The target was a bacterial DUF3467 domain-containing protein, or possibly one domain of it: MTEEKEKPKLSPIRIKAKDEILGGVYSNTMIVTHTREEFILDFLAVFPPQGILNSRVIISPGHLKRIVKTLQENMAKYEERFGTIPESPSPEGGAPPQIQA

The starting design was a 65-residue minibinder: DDDDDFNITIALGRDAEGKESLKIVLKYVIERLKEVIKNSKSPRVKEQARRLLKQAEAMLREVSQ

Computed backbone of the complex, before any changes:
């Protein structure tokens, strides 16, 4: 129960969005950086000769863990309906580069 | 803070796979690693970032040949 003691009827809470976010942004590259306290997700659109950082999201480790689980669950439902999503690397590069310490 | 940690990982989509895209991504990663090395107060994080920087620079040289 929502408690609120308080029910969530504190005045209608609306999510506000900046105009530039409403259309969404394209991303074909993601870079994840972490420290002990946070994960930073950089979503880039890379179309040579340009690359643009379109979004940076900073997320706690605990929330990231929930995000990963939610994404995996949604992807599994997608594959159940439409078949396995291929993960083929490009012919030129092979698997995407993995840089890890 | 010897208990800190650092890592960086890249995911490329199909339309960003290719030498020119990889050069752009690696240059971006290299600059991020240099910032971490300069600004972090954790010796462990700096050392991790230096190792990753050497890897990224080597990869950029390979892709640029």
């Amino acid at each position: 129960m929502t408690e609120e003691k308080e029910k969530p009827k504190l005045s209608p809470i609306r999510i506000k969005a900046k105009d530039e976010i409403l259309g969404g942004v394209y991303s074909n590259t993601m870079i994840v950086t972490h420290t002990r306290e946070e994960f930073i997700l950089d979503f880039l659109a890379v179309f040579p000769p340009q690359g643009i950082l379109n979004s940076r999201v900073i997320i706690s480790p605990g929330h990231l863990k929930r995000i990963v689980k939610t994404l995996q669950e949604n992807m599994a439902k997608y594959e159940e309906r439409f078949g396995t999503i291929p993960e083929s690397p490009s012919p030129e590069g092979g698997a995407p580069p993995q840089i890890q310490a | 803070d010897d208990d800190d940690d650092f890592n960086i990982t890249i995911a490329l989509g199909r339309d960003a796979e290719g030498k020119e895209s990889l050069k752009i991504v690696l240059k971006y990663v290299i600059e991020r690693l240099k910032e971490v090395i300069k600004n972090s107060k954790s010796p462990r994080v700096k050392e991790q970032a230096r190792r990753l920087l050497k890897q990224a620079e080597a990869m950029l040289r390979e892709v640029s040949q």

The site centered on a target strand running from N28 to T35. The binder paired with it through backbone hydrogen bonds from N7, T9, A11 and G13, while its acidic N-terminal loop reached target H34 and R36. Its first helix laid I24, Y28 and R32 across the target's sheet, and its second helix met the target's tail around P97 to Q100.

All structures and outcomes here were computed rather than measured, so every effect on binding is a prediction. Each mutant was compared with the baseline, the best design up to that point.

## Mutant 1: position 52

L to F at position 52 was computed to be neutral. Both side chains rested against target I99 and Q100 from the second helix, so the ring apparently did the same job as leucine. Binder Q55 gained contacts with the tail, while binder D5 and N7 lost hydrogen bonds. Leucine stayed.

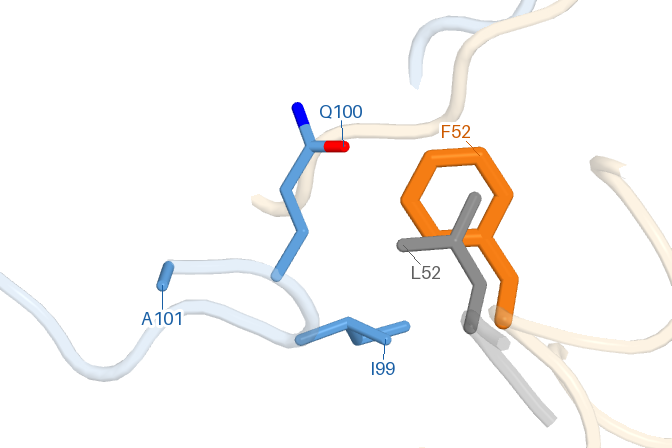
L to F at position 52, with the old side chain in gray, the new one in orange and target I99, Q100 and A101 in blue. These views use one predicted model apiece and draw its polar contacts as dashes; some don't hold up in repeat predictions, and the text doesn't count them.

## Mutant 2: position 32

R to H at position 32 underperformed in silico. In the first helix, arginine had formed a salt bridge with target D42, despite lying near the positive charge of target R56. Histidine is shorter and mostly uncharged, but the mutant could not be placed reliably, so the structural cause remained uncertain.

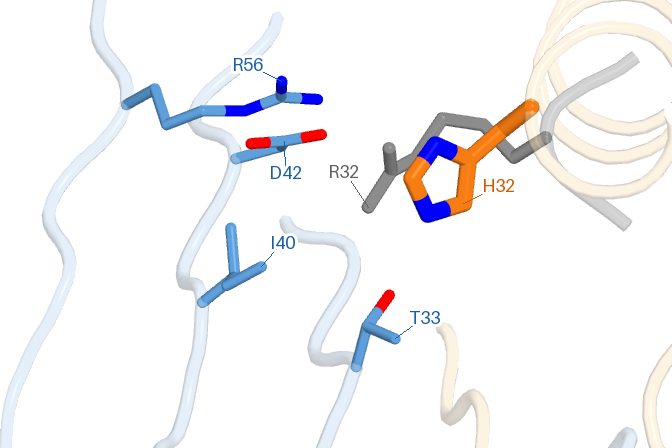
R to H at position 32, with target T33, I40, D42 and R56.

## Mutant 3: position 14

With R to P at position 14, the modelled interface improved. Neither loop residue touched the target consistently. Elsewhere, binder Q55 gained a hydrogen bond to the backbone of target Q100, while binder L12 and I24 lost some packing. The contacts offered no clear explanation, though proline restricts the backbone and may have steadied the loop. This mutant became the baseline.

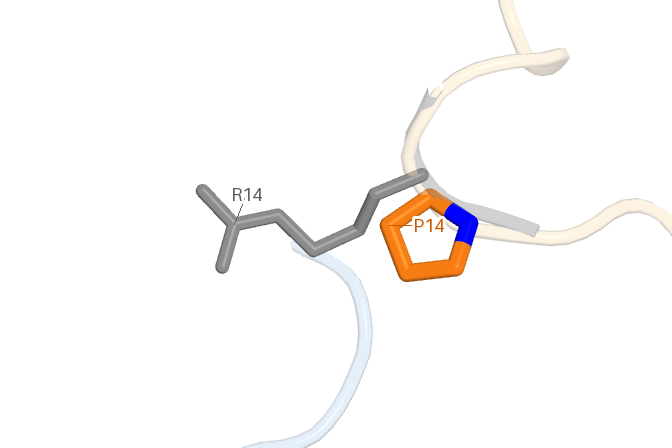
R to P at position 14, with no target residue near enough to draw.

## Mutant 4: position 9

T to S at position 9 was computed to be favorable. This strand residue kept its backbone hydrogen bond with target V32, and no other contact changed. Serine retains the hydroxyl and drops a methyl group, but the contacts did not reveal why that helped. S9 was carried forward with P14.

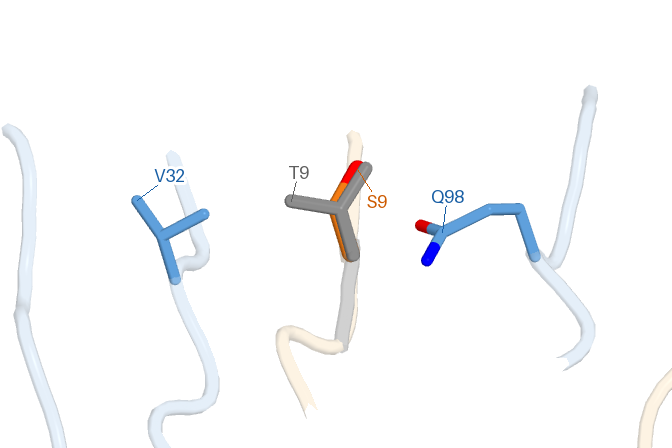
T to S at position 9, beside target V32 and Q98.

## Mutant 5: position 8

I to M at position 8 left the modelled interface about as it was. From the binder's strand, flexible methionine lay against target I31 and T33 just as branched isoleucine had, suggesting that either hydrophobic shape fitted. The baseline kept I8.

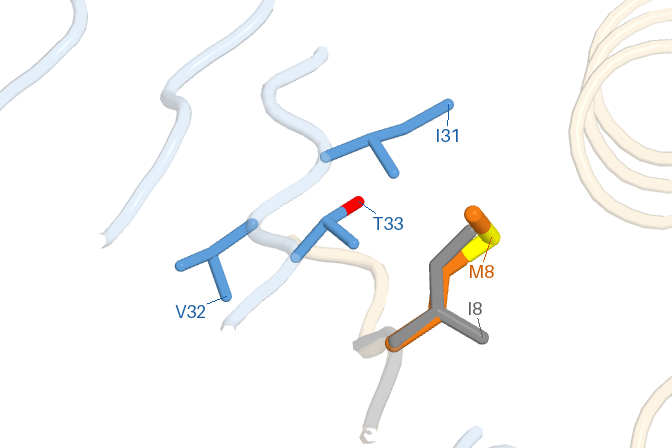
I to M at position 8, with target I31, V32 and T33.

## Mutant 6: position 4

The modelled interface deteriorated with D to Q at position 4. Aspartate had hydrogen-bonded to the backbone of target R36, whereas glutamine found no lasting partner. Binder D3 also lost its salbridge partner, target R36, and binder D5 its hydrogen bond to target H34. The short carboxylate probably helped position the whole N-terminal loop.

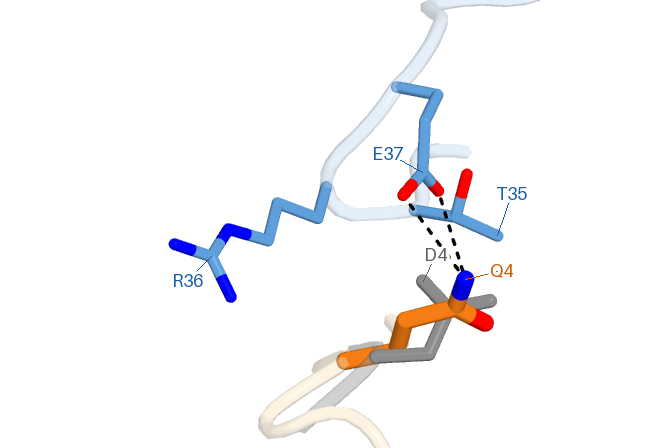
D to Q at position 4, near target T35, R36 and E37.

## Mutant 7: position 32

R to F at position 32 was computed to be strongly unfavorable. In this baseline, arginine hydrogen-bonded to target T33, and the ring merely leaned against that residue. Some packing appeared elsewhere, but binder D3, D4 and D5 lost their polar links to target R36 and H34. A rigid, bulky group here may have disturbed the docking of that loop.

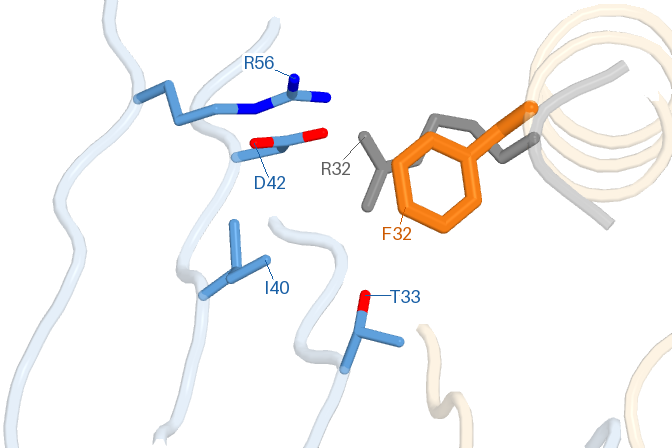
R to F at position 32, among target T33, I40, D42 and R56.

## Mutant 8: position 12

L to V at position 12 roughly matched the baseline in silico and was not kept. At the end of the binder's strand, the smaller side chain traded contact with target P97 for P96. Binder I8 and I10 gained packing while binder Q55 lost some, with no evident net benefit.

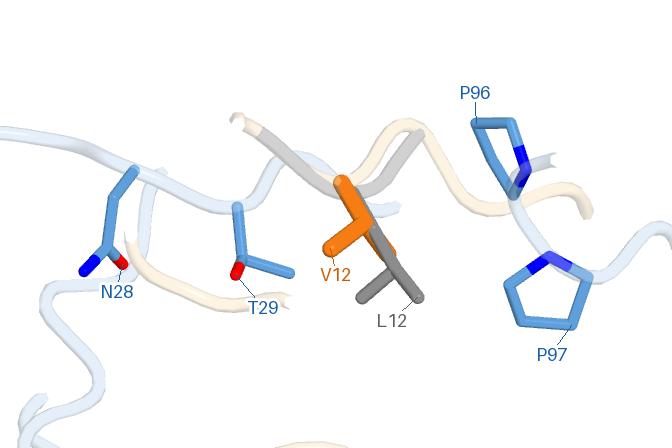
L to V at position 12, with target N28, T29, P96 and P97.

## Mutant 9: position 32

R to I at position 32 was computed to make little difference. Isoleucine gave up the hydrogen bond to target T33 and only grazed target T33 and D42, but it also removed a positive charge near target R56. These effects may have cancelled. Arginine stayed, though the result suggested that histidine and phenylalanine had suffered more from their ring shapes than from the missing charge.

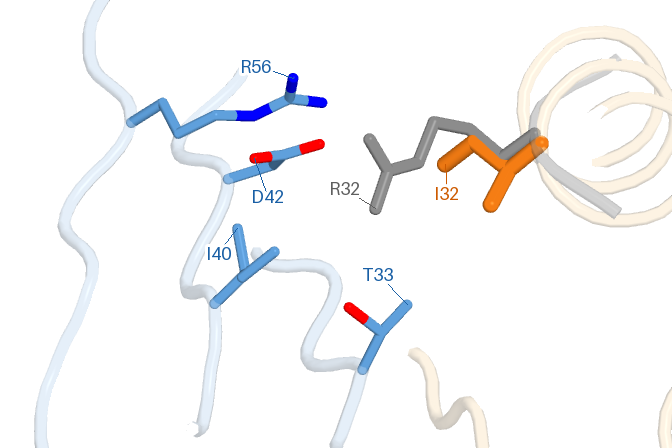
R to I at position 32, facing target T33, I40, D42 and R56.

## Mutant 10: position 3

The modelled interface held steady with D to E at position 3. Both acids formed a salt bridge with target R36, so the loop seemed able to absorb the extra methylene. D3 was retained.

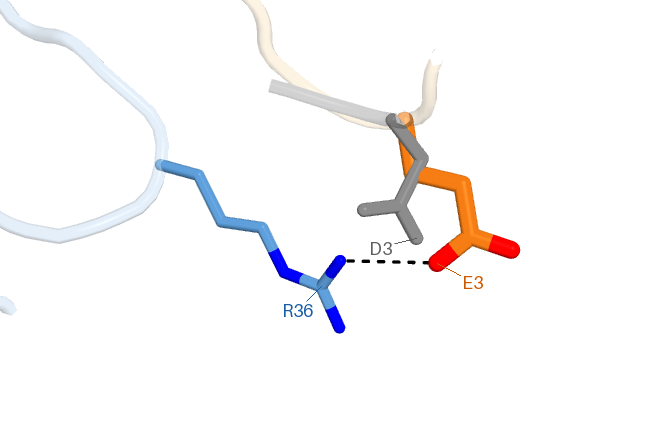
D to E at position 3, beside target R36.

## Mutant 11: position 15

D to F at position 15 underperformed badly in silico. In the loop after the binder's strand, aspartate had hydrogen-bonded to target Y26 and nestled against target N28. Phenylalanine, whose ring cannot replace that bond, hardly reached either. This spot appeared to need a small polar partner more than hydrophobic surface.

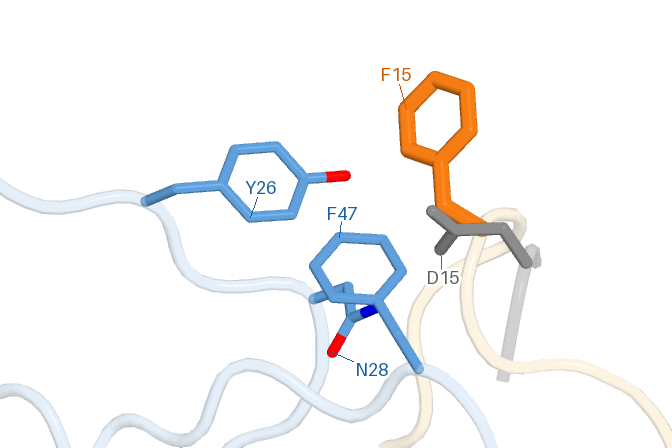
D to F at position 15, with target Y26, N28 and F47.

## Mutant 12: position 20

E to I at position 20 was computed to be unfavorable. Both residues sat against target P48, and only the packing of binder Q55 with target Q100 disappeared, so the contacts explained little. Glutamate generally suits the start of a helix better than a beta-branched residue does, which may have mattered here.

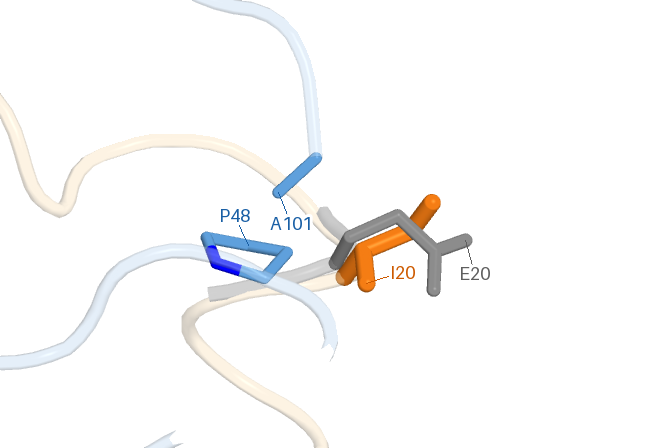
E to I at position 20, near target P48 and A101.

## Mutant 13: position 7

N to G at position 7 outperformed the baseline in silico. The strand's hydrogen bond to target H34 survived, since it required only backbone atoms. Binder I10 gained contact with target I31, while binder Q55 lost its packing against the tail. Removing the side chain may have let the paired strands settle better, although glycine usually favors strands poorly. G7 joined S9 and P14 in the baseline.

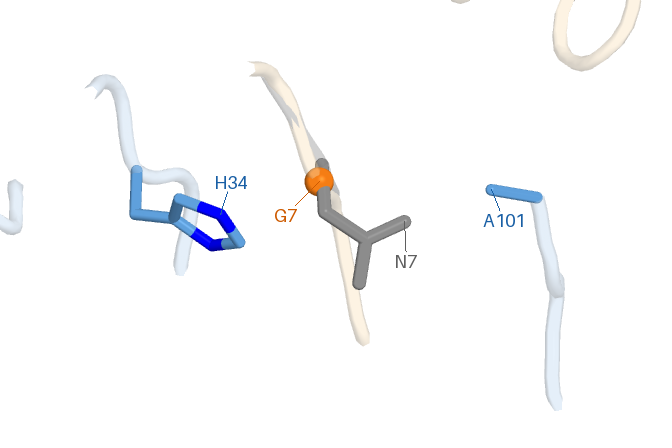
N to G at position 7, with target H34 and A101.

## Mutant 14: position 6

After F to I at position 6, the modelled interface deteriorated sharply. Isoleucine still touched target T33 from just before the binder's strand. However, binder D5 lost its hydrogen bond to target H34, and binder I8 and I10 lost contact with target T33 and I31, respectively. The broad ring may have kept this entire stretch seated.

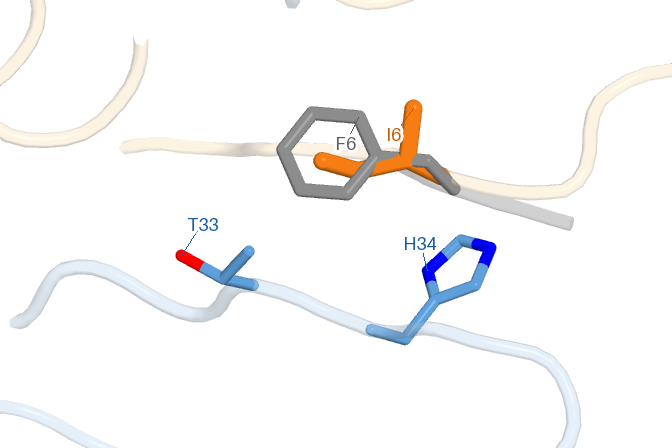
F to I at position 6, beside target T33 and H34.

## Mutant 15: position 56

A to V at position 56 underperformed in silico. Alanine in the second helix had only brushed target I99, and valine made fuller contact. Yet hydrogen bonds from binder D4, E17 and Q55 to target R36, S88 and Q100, respectively, disappeared. The added bulk may have shifted the fit at the expense of other contacts.

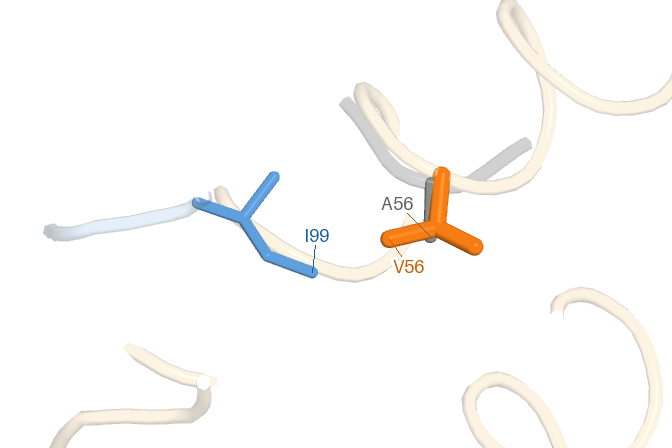
A to V at position 56, next to target I99.

## Mutant 16: position 59

M to K at position 59 was computed to be about neutral. Methionine in the second helix had covered target P97 and I99, whereas lysine just skimmed P97, and binder Q55 lost its hydrogen bond to the tail. This hydrophobic contact therefore seemed dispensable, though M59 stayed.

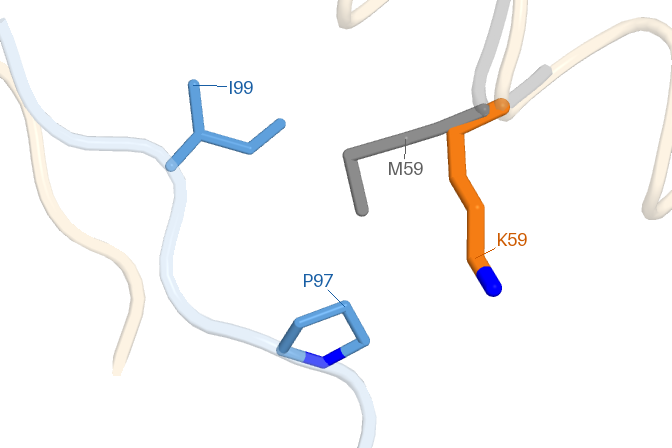
M to K at position 59, with target P97 and I99.

## Mutant 17: position 3

D to N at position 3 performed on a par with the baseline in silico and was not adopted. In this baseline, aspartate made only marginal contact with target R36, as did asparagine, so there was no salt bridge to lose. The hydrogen bond from binder E17 to target S88 vanished without apparent cost.

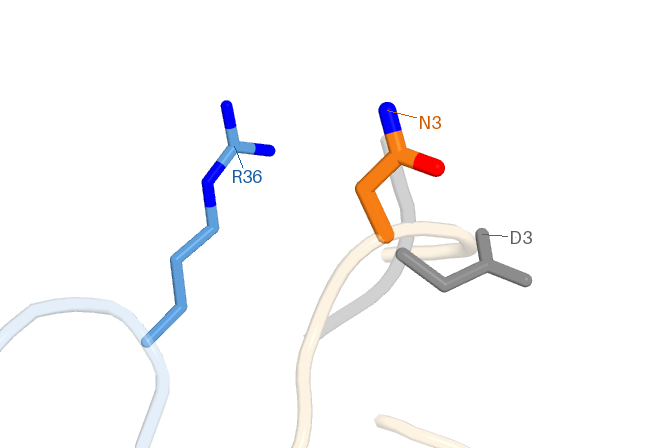
D to N at position 3, near target R36.

## Mutant 18: position 12

L to V at position 12, now in the baseline carrying G7, again left the modelled interface essentially level. Leucine lightly touched target N28, T29 and P97, and valine only N28, consistent with a peripheral position. Binder V29 and Q55 lost contacts, and leucine was kept.

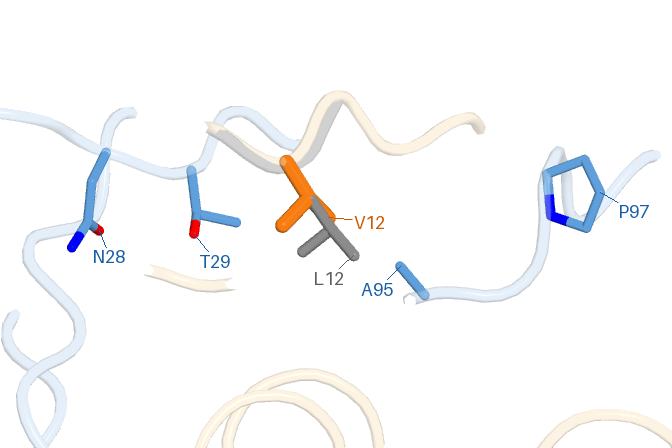
L to V at position 12, with target N28, T29, A95 and P97.

## Mutant 19: position 4

D to Y at position 4 was computed to be highly unfavorable. The hydrogen bond to the backbone of target R36 gave way to one from the tyrosine's backbone to target H34. Binder D5 switched from target H34 to a salt bridge with target R36, and binder I8 lost contact with target T33. As with glutamine, replacing aspartate appeared to unseat the loop, and the new bonds did not compensate.

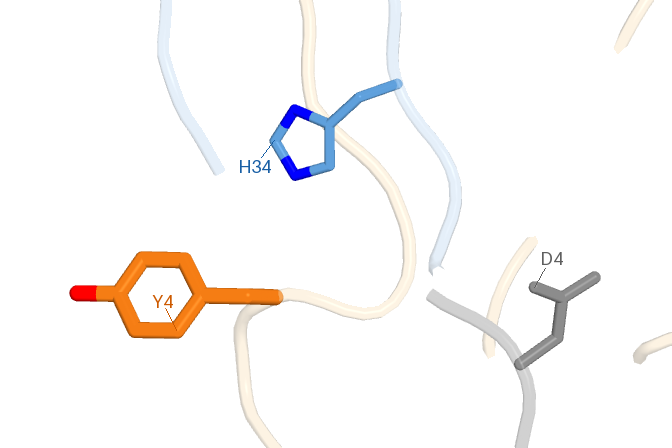
D to Y at position 4, near target H34, with the old binder superimposed on the new pose.

## The final design and its lessons

The best design combined N to G at position 7, T to S at position 9 and R to P at position 14, and it far outperformed the start in silico: DDDDDFGISIALGPDAEGKESLKIVLKYVIERLKEVIKNSKSPRVKEQARRLLKQAEAMLREVSQ

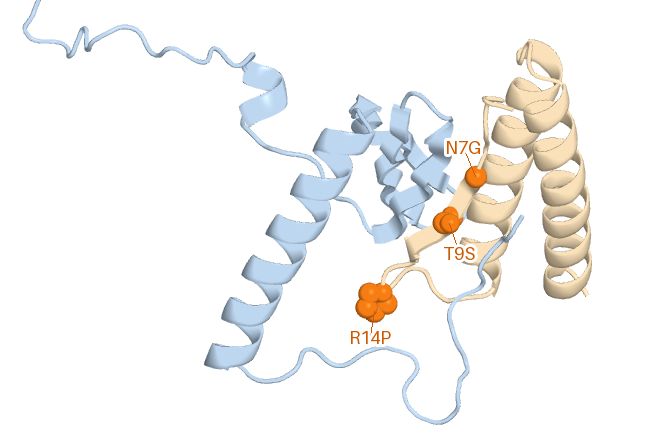
The final complex, with the target in pale blue, the binder in pale orange and side chains that differ from the start as orange spheres.

The predictions favored a binder whose backbone at positions 7, 9, 11 and 13 paired with target H34, V32, M30 and N28. Small residues at 7 and 9 and proline at 14 helped without making new contacts of their own. Around that strand, the preferred binder residues were aspartate at 4 for the backbone of target R36, phenylalanine at 6 against target T33, and aspartate at 15 for target Y26. Binder I24 covered target V46 and P48 to Q50, while binder Y28 combined packing with hydrogen bonds to target D42 and R56, though neither position was varied.

Binder positions 3, 8, 12, 52 and 59 tolerated the substitutions tried. The predictions argued against rings at 32, beta-branched replacements at 6, 20 and 56, and larger, uncharged residues in place of the aspartates at 4 and 15.